Designing a nanobody against a Moraxella ANR family transcriptional regulator

A glutamate projecting from a helix stood out in the binding site on this target, an ANR family transcriptional regulator from Moraxella. The starting nanobody (VHH) surrounded it with a proline, a tyrosine and a hydrogen-bonding serine.

The target sequence, possibly one domain of the protein: MNNITTLLELEQARQELLHAELPADIKASQAEKLGDYRTAKRLWETVAKSAEKDSLTQKYAQIRHNFCQSAVMHNYKRPELKNLEANHVKA

The starting nanobody: EVQLVESGGGVVQPGGSLRLSCVASRITVSTNPMAWYRQTPGNQRDWLATIYSAGLLLYADSVKGRFTVSRDNAKNTVYLQMNSLRPEDTALYYCRDLKYSYWGQGTLVTVSS

Modelled complex:
Amino acid sequence: MNNITTLLELEQARQELLHAELPADIKASQAEKLGDYRTAKRLWETVAKSAEKDSLTQKYAQIRHNFCQSAVMHNYKRPELKNLEANHVKA
Amino acid sequence: EVQLVESGGGVVQPGGSLRLSCVASRITVSTNPMAWYRQTPGNQRDWLATIYSAGLLLYADSVKGRFTVSRDNAKNTVYLQMNSLRPEDTALYYCRDLKYSYWGQGTLVTVSS
Repeated sequence: MNNITTLLELEQARQELLHAELPADIKASQAEKLGDYRTAKRLWETVAKSAEKDSLTQKYAQIRHNFCQSAVMHNYKRPELKNLEANHVKA
Repeated sequence: EVQLVESGGGVVQPGGSLRLSCVASRITVSTNPMAWYRQTPGNQRDWLATIYSAGLLLYADSVKGRFTVSRDNAKNTVYLQMNSLRPEDTALYYCRDLKYSYWGQGTLVTVSS
């Protein structure tokens, strides 16, 4: 069962990611896996804008951006993180 | 001076396993996000995995399910357990501190076909 300490650990990881020395596409992927879809959306947009036109990188980044945008709009929760988020809402 | 020392590399057959170690000094692995990378000749270093200070783990899709990161805070050491190794896993493997961006010197893994 999730607890407040577990939610704090997730948020700590999200903050550590923001300051991490990582390439933008990897940072975007990690933000997505941490369920920070607003951050992931912005990073995928940056990756898509800086990628070579019509490259596989650009196409992939656009697909991930669109997924993250939808996830933000629909308040999507990753299955592996649902218990953390559900417990936080109940508290 | 921050120092990261990788070890545990070697030669192994496809399907085999290895465990790499990264011993840190002057930083604490439990309070800094740490990552594993690998590099093949003529290419940039590829990110493999991150362990965040609280212990949360993320993996690149290419290694998820085959590689596992762990740490021993008492020994100030991060590990990379590599299973089901393939020839394309042949590389120089690095650990990296993501807060201050220190790199280790690398340990060579060779998976012969």

Every statement about binding came from a prediction, and all structures were computed rather than measured. Residues were numbered sequentially along each chain, without an antibody scheme.

In the starting model, the nanobody's CDR2 loop lay across a helical surface that included target Glu16, Leu17, Gln30 and Leu34, while CDR3 met the target loop around Glu21. Each design was made from, and compared with, the parent sequence, meaning the best one found up to that point.

1. The first design combined L56I/L57E/L98G. In the parent sequence, Leu56 of CDR2 rested against target Leu34, and Leu57 had no steady partner. Leu98 of CDR3 touched target Ala20 and Leu22 and shared a backbone hydrogen bond with target Glu21. The combination was predicted to be neutral and was not kept. Ile56 met target Glu9 and Ala13, Glu57 stayed free, and Gly98 only grazed the target loop. New contacts from the nanobody's Trp47 and Tyr59 to target Lys33 may have offset the looser CDR3.

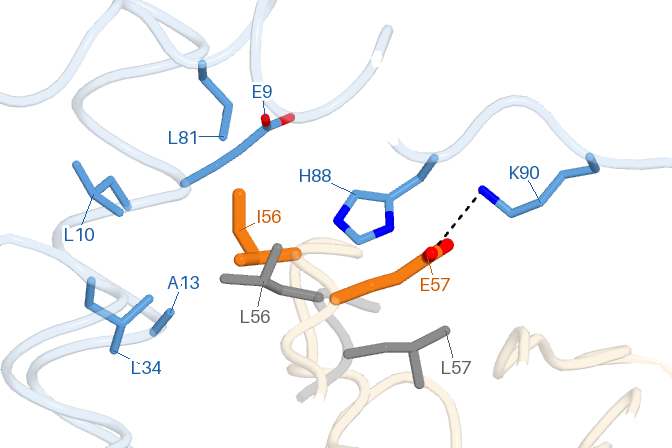
L56I and L57E are shown near target Glu9, Ala13 and Leu34, with old side chains in gray, new ones in orange and target residues in blue. Dashes in these pictures mark polar contacts in a single prediction; some don't hold up in repeat predictions, and the text doesn't count them.

2. S53G/S101R replaced Ser53 of CDR2, which hydrogen-bonded to target Gln12 and Glu16, and Ser101 of CDR3, which lay against target Glu21. Predicted affinity fell sharply. Gly53 kept a backbone bond to target Glu16, but the side-chain bonds disappeared with the hydroxyl. Arg101 formed a salt bridge with target Glu21. Losing the hydroxyl was a plausible cause, although the arginine could also have contributed, and the new charge pair evidently did not rescue the design.

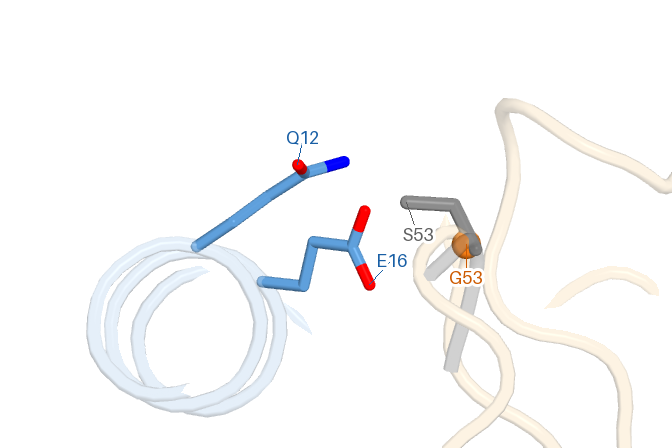
S53G is shown with target Gln12 and Glu16.

3. In L56F/L98I, an aromatic ring replaced the leucine beside target Leu34, and isoleucine replaced the leucine on target Ala20 and Leu22. The design scored below the parent sequence. Phe56 reached target Leu10 and Ala13 as well as Leu34, and Ile98 preserved the old contacts. Elsewhere, the nanobody's Trp47 lost its packing against target Ile26, as did Arg96 against target Glu21. Accommodating the new shapes may have cost more than the added hydrophobic contact returned.

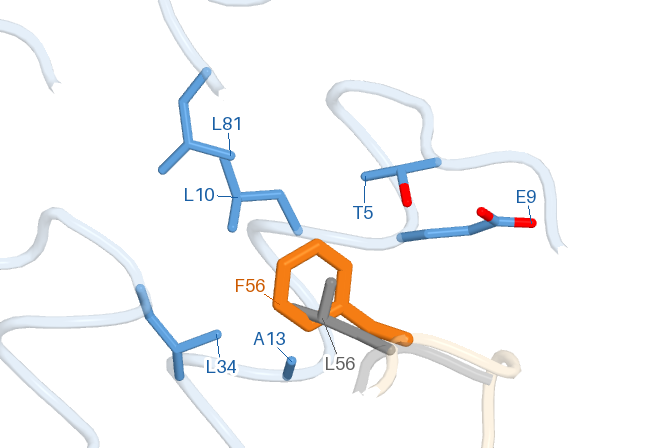
L56F is shown among target Glu9, Leu10, Ala13 and Leu34.

4. The same leucines, one touching target Leu34 and the other the target loop, were changed by L56V/L98M. Predicted affinity was essentially unchanged, and the parent sequence stayed. Val56 settled against target Glu9 and Ala13, as isoleucine had. Met98 kept the contact with target Ala20 and the backbone bond to target Glu21, but no longer packed against target Leu22. The design apparently exchanged one set of modest contacts for another.

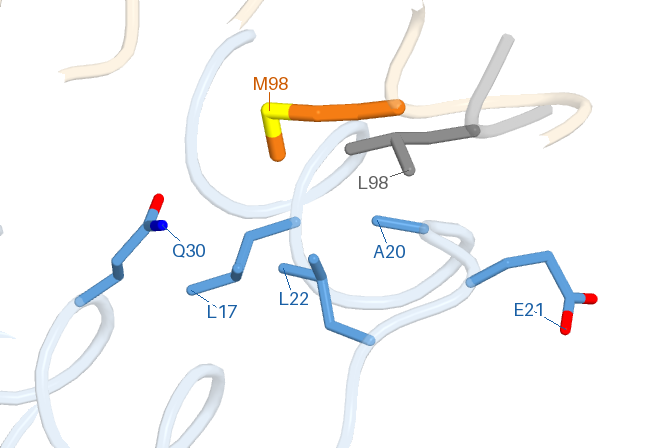
L98M is shown beside target Ala20, Glu21 and Leu22.

5. On its own, L56A trimmed the side chain that had touched target Leu34 to a methyl group. The substitution was predicted to be deleterious. Ala56 contacted target Ile4 instead. Because nothing else was substituted, the loss could be assigned to this position, which probably needed more hydrocarbon than alanine offered to cover the nearby nonpolar surface.

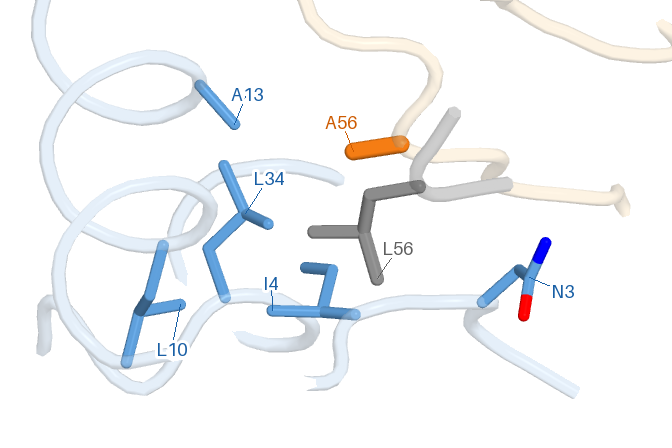
L56A is shown with target Ile4, Leu10, Ala13 and Leu34.

6. L56A/L58T/S101G shortened Leu56, next to target Leu34; Leu58, which lay across target Gln30, Lys33 and Leu34; and Ser101, next to target Glu21. Predicted affinity was lower than that of the parent sequence. Thr58 hydrogen-bonded to target Gln30 and still touched target Lys33 and Leu34, but Ala56 and Gly101 made only glancing contact. Since L56A had been unfavorable alone, it may have accounted for the decline, leaving the effects of the other substitutions unresolved.

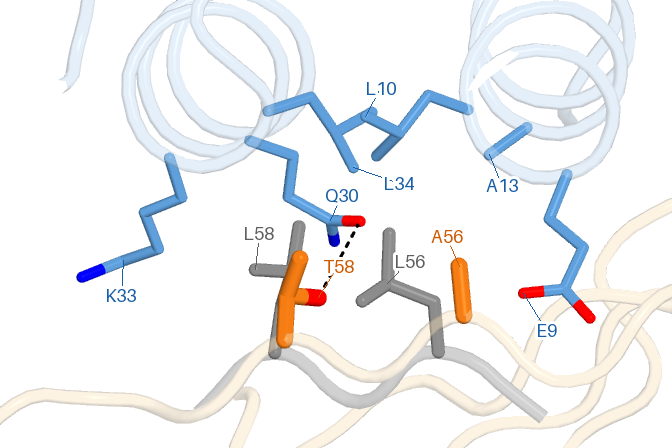
L58T and L56A are shown with target Ala13, Gln30, Lys33 and Leu34.

7. L56I/L98G again replaced the leucines that touched target Leu34 and the target loop, this time leaving Leu57 in place. Predicted affinity rose, and this design became the parent sequence. The nanobody shifted its pose: Ile56 fitted against target Glu9, Leu10 and Ala13, framework Trp47 reached target Lys33, and Gly98 merely brushed target Ala20. The nanobody's Lys64 also left the like-charged target Lys33, although that had happened in designs that brought no gain. A branched side chain at 56 and a flexible glycine at 98 may together have allowed a better fit. Design 1 differed only by L57E, so that glutamate appeared to carry a cost there, which its lack of steady contacts left unexplained.

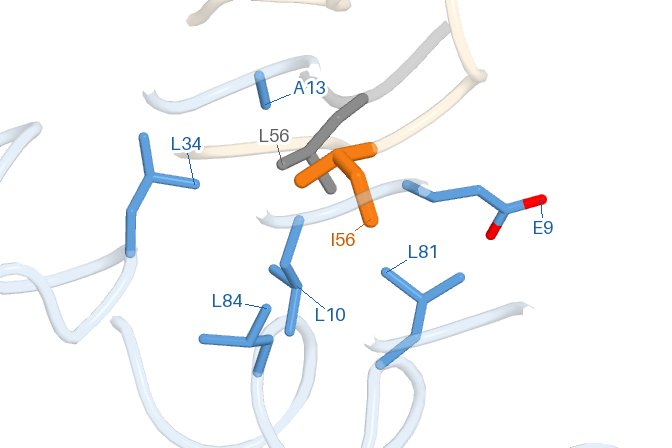
L56I is shown among target Glu9, Leu10, Ala13 and Leu34.

8. G55S/L57E/L58F fell entirely within CDR2. Gly55 and Leu57 had no lasting contact with the target, whereas Leu58 touched target Gln30, Lys33 and Leu34. The design scored above the parent sequence and replaced it. The pose moved again, and CDR2 engaged the target's N-terminus. Ser55 and Glu57 made backbone hydrogen bonds to target Asn2, Phe58 added target Met1 to the leucine's partners, and Ile56 reached target Ile4. In CDR3, Gly98 gained a backbone bond to target Glu21. These gains probably outweighed the packing lost by the nanobody's Pro33 and Trp47, but no single substitution could be credited.

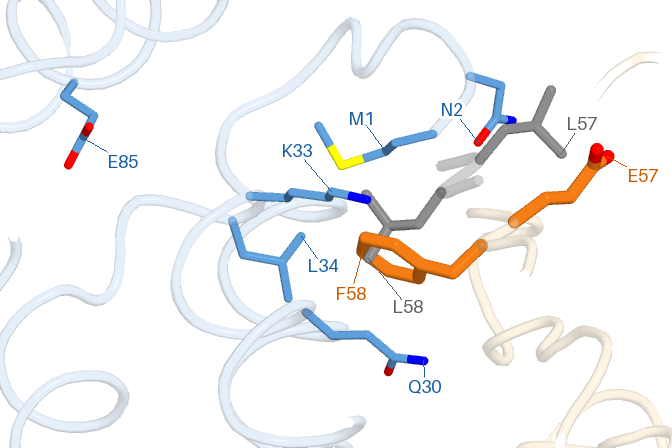
L58F and L57E are shown with target Met1, Asn2, Gln30, Lys33 and Leu34.

9. The next design carried Y52W/S101R. Tyr52 of CDR2 lay against target Glu16, Leu17 and Gln30 and hydrogen-bonded to that glutamine, while Ser101 touched target Glu21. Predicted affinity decreased greatly. No reliable pose emerged, so new contacts could not be read. Tryptophan is larger than tyrosine and lacks its hydroxyl, which may have spoiled the fit, but S101R had also been part of the steep decline in design 2.

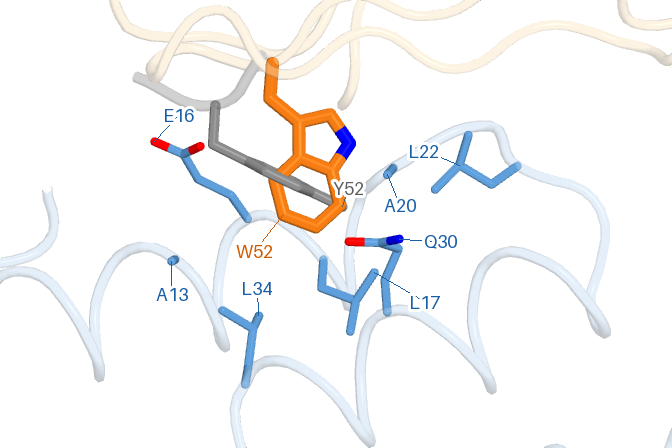
Y52W is shown with target Glu16, Leu17 and Gln30.

10. Y52G/R96H/G98Y altered both CDR2 and CDR3. Tyr52 spanned target Glu16, Leu17 and Gln30, and Arg96 and Gly98 each hydrogen-bonded to the backbone of target Glu21. The set was predicted to be strongly deleterious, and the nanobody could not be placed with confidence. Glycine would have left a gap where the ring had been, histidine may have been too short to replace arginine, and tyrosine may have crowded the target loop. These possibilities could not be separated.

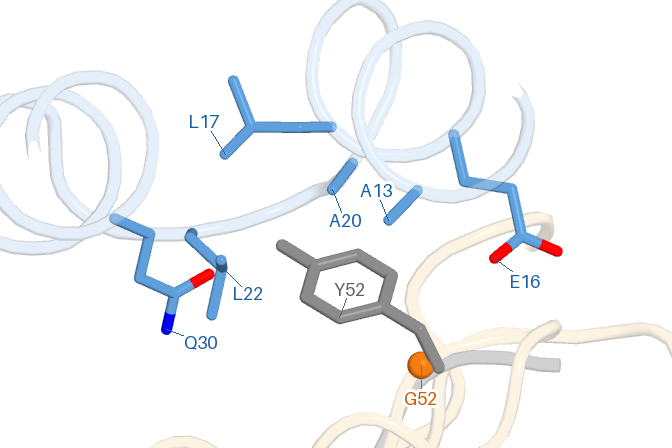
Y52G is overlaid on the parent sequence's pose, near target Glu16, Leu17 and Gln30.

11. T31A/S53V/S101D changed Thr31 of CDR1, which skimmed target Glu16; Ser53, which bonded to that glutamate through both backbone and side chain; and Ser101, beside target Glu21. This design scored far below the parent sequence, and its pose was uncertain. Valine has no hydroxyl to offer a carboxylate, and aspartate would have put negative charge near target Glu21. Either could have explained the result.

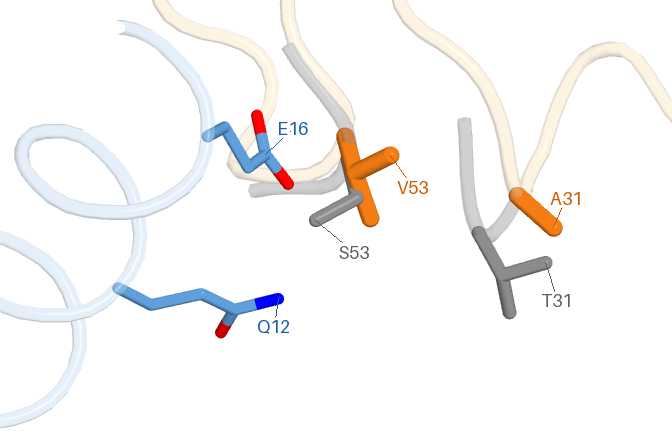
S53V and T31A are shown with target Gln12 and Glu16.

12. In T50P/R96H, proline replaced a CDR2 threonine in faint contact with target Leu22 and Gln30, and histidine replaced the arginine bonded to the backbone of target Glu21. Predicted affinity was much lower, with no dependable model of the complex. Proline restricts the backbone and lacks an amide hydrogen, so it may have distorted the strand leading to the nanobody's Tyr52. Loss of the arginine's reach was also plausible.

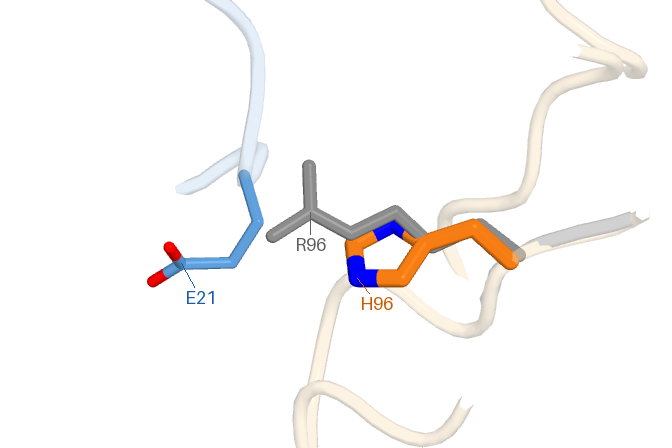
R96H is overlaid on the parent sequence's pose, beside target Glu21.

13. S53Y/I56L enlarged the serine bonded to target Glu16 and restored leucine at 56, where isoleucine now touched target Met1, Ile4 and Glu9. A large fall in predicted affinity followed, and the contacts could not be resolved. Tyrosine carries a hydroxyl, but probably too far from the backbone to stand in for serine's. The leucine may also have suited the shifted pose poorly.

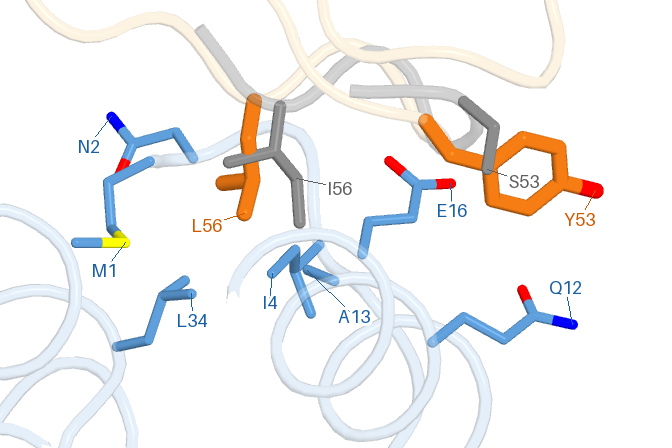
I56L and S53Y are shown with target Met1, Ile4, Gln12 and Glu16.

14. The single substitution Y52D replaced the ring that lay against target Glu16, Leu17 and Gln30 with a short acidic side chain. Predicted affinity decreased steeply, and no convincing pose remained. Here the effect belonged to position 52 alone. Aspartate presumably gave up the ring's packing while bringing a like charge close to target Glu16.

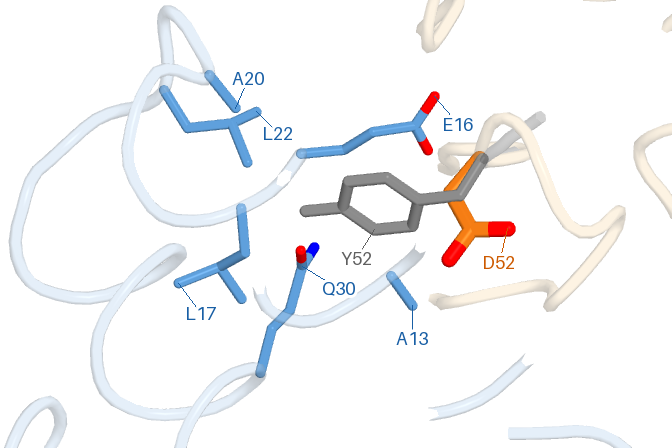
Y52D is overlaid on the parent sequence's pose, among target Glu16, Leu17 and Gln30.

15. Y52F/F58W exchanged aromatics for aromatics. Tyr52 hydrogen-bonded to target Gln30, and Phe58 sat against target Met1, Gln30, Lys33 and Leu34. The pair was predicted to be highly deleterious and gave no trustworthy pose. Phenylalanine at 52 lacked the hydroxyl for that bond, and tryptophan at 58 may have been too large for its space. Aromatic character at these positions was apparently not enough, though the blame could not be divided.

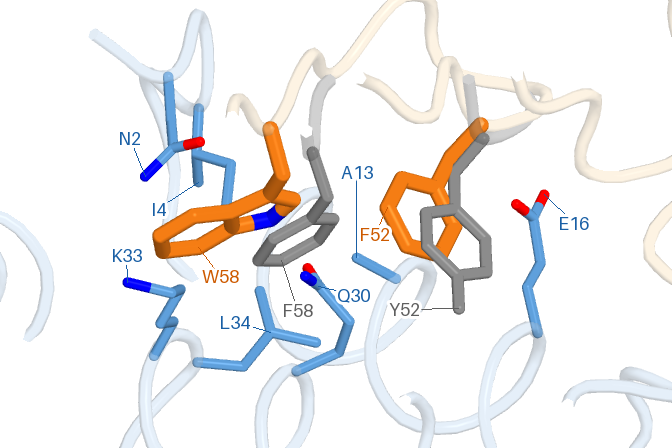
F58W and Y52F are shown with target Glu16, Gln30, Lys33 and Leu34.

16. N32R put a long, positive side chain in CDR1, where Asn32 had made no consistent contact with the target. The substitution was predicted to be beneficial and was kept. Arg32 only just reached target Glu16, while the neighboring Pro33 regained its packing against that residue. Charge attraction or a small adjustment of CDR1 may have helped, but no salt bridge was seen, and the contacts explained the gain only in part.

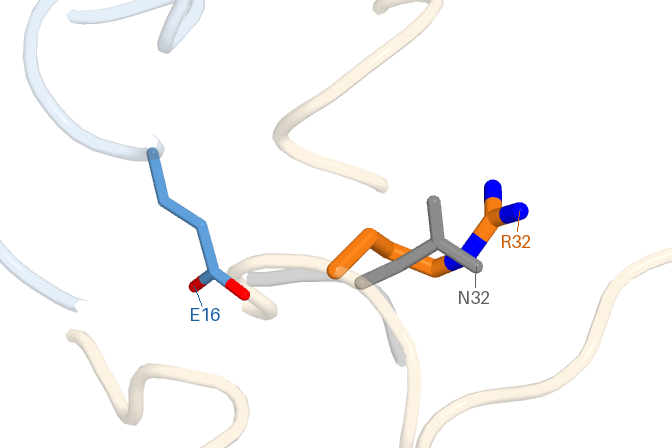
N32R is shown beside target Glu16.

Design 16 was the best overall. It carried N32R/G55S/L56I/L57E/L58F/L98G, scored far above the starting nanobody and had a confidently predicted interface.

The final sequence: EVQLVESGGGVVQPGGSLRLSCVASRITVSTRPMAWYRQTPGNQRDWLATIYSASIEFYADSVKGRFTVSRDNAKNTVYLQMNSLRPEDTALYYCRDGKYSYWGQGTLVTVSS

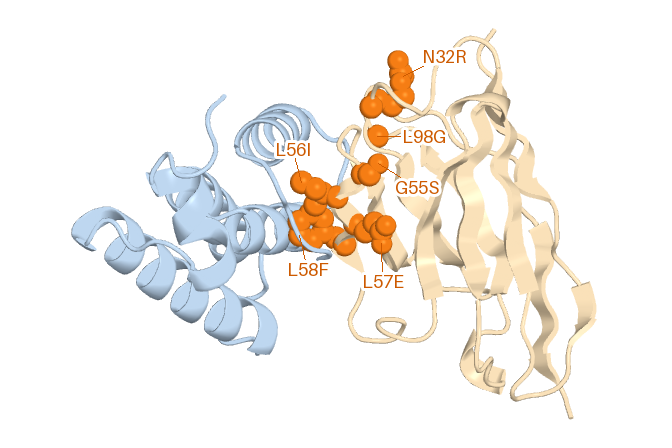
The whole final complex is shown with the target in pale blue, the nanobody in pale orange and the side chains that differ from the start as orange spheres.

The predictions favored a binder whose CDR2 carried most of the interface. At its center were tyrosine at 52, packing against target Glu16 and Leu17 and bonding to target Gln30, and serine at 53, offering a small hydrogen-bond donor to target Glu16. Around them, the favored combination had isoleucine at 56 against target Met1, Ile4 and Glu9, phenylalanine at 58 between the target's N-terminus and its Leu34, and Ser55 and Glu57 making backbone bonds to target Asn2. In CDR1, arginine was preferred to asparagine at 32, next to Pro33. In CDR3, the long Arg96 and the small Gly98 and Ser101 held target Glu21, with the hydrogen bonds going to its backbone.

The clearest things to avoid, each tested alone, were aspartate at 52 and, in the starting pose, alanine at 56. The predictions also disfavored every combination that replaced Tyr52 or Ser53, or that contained proline at 50, phenylalanine at 56, tryptophan at 58, histidine at 96 or a charge at 101, although those substitutions were never isolated.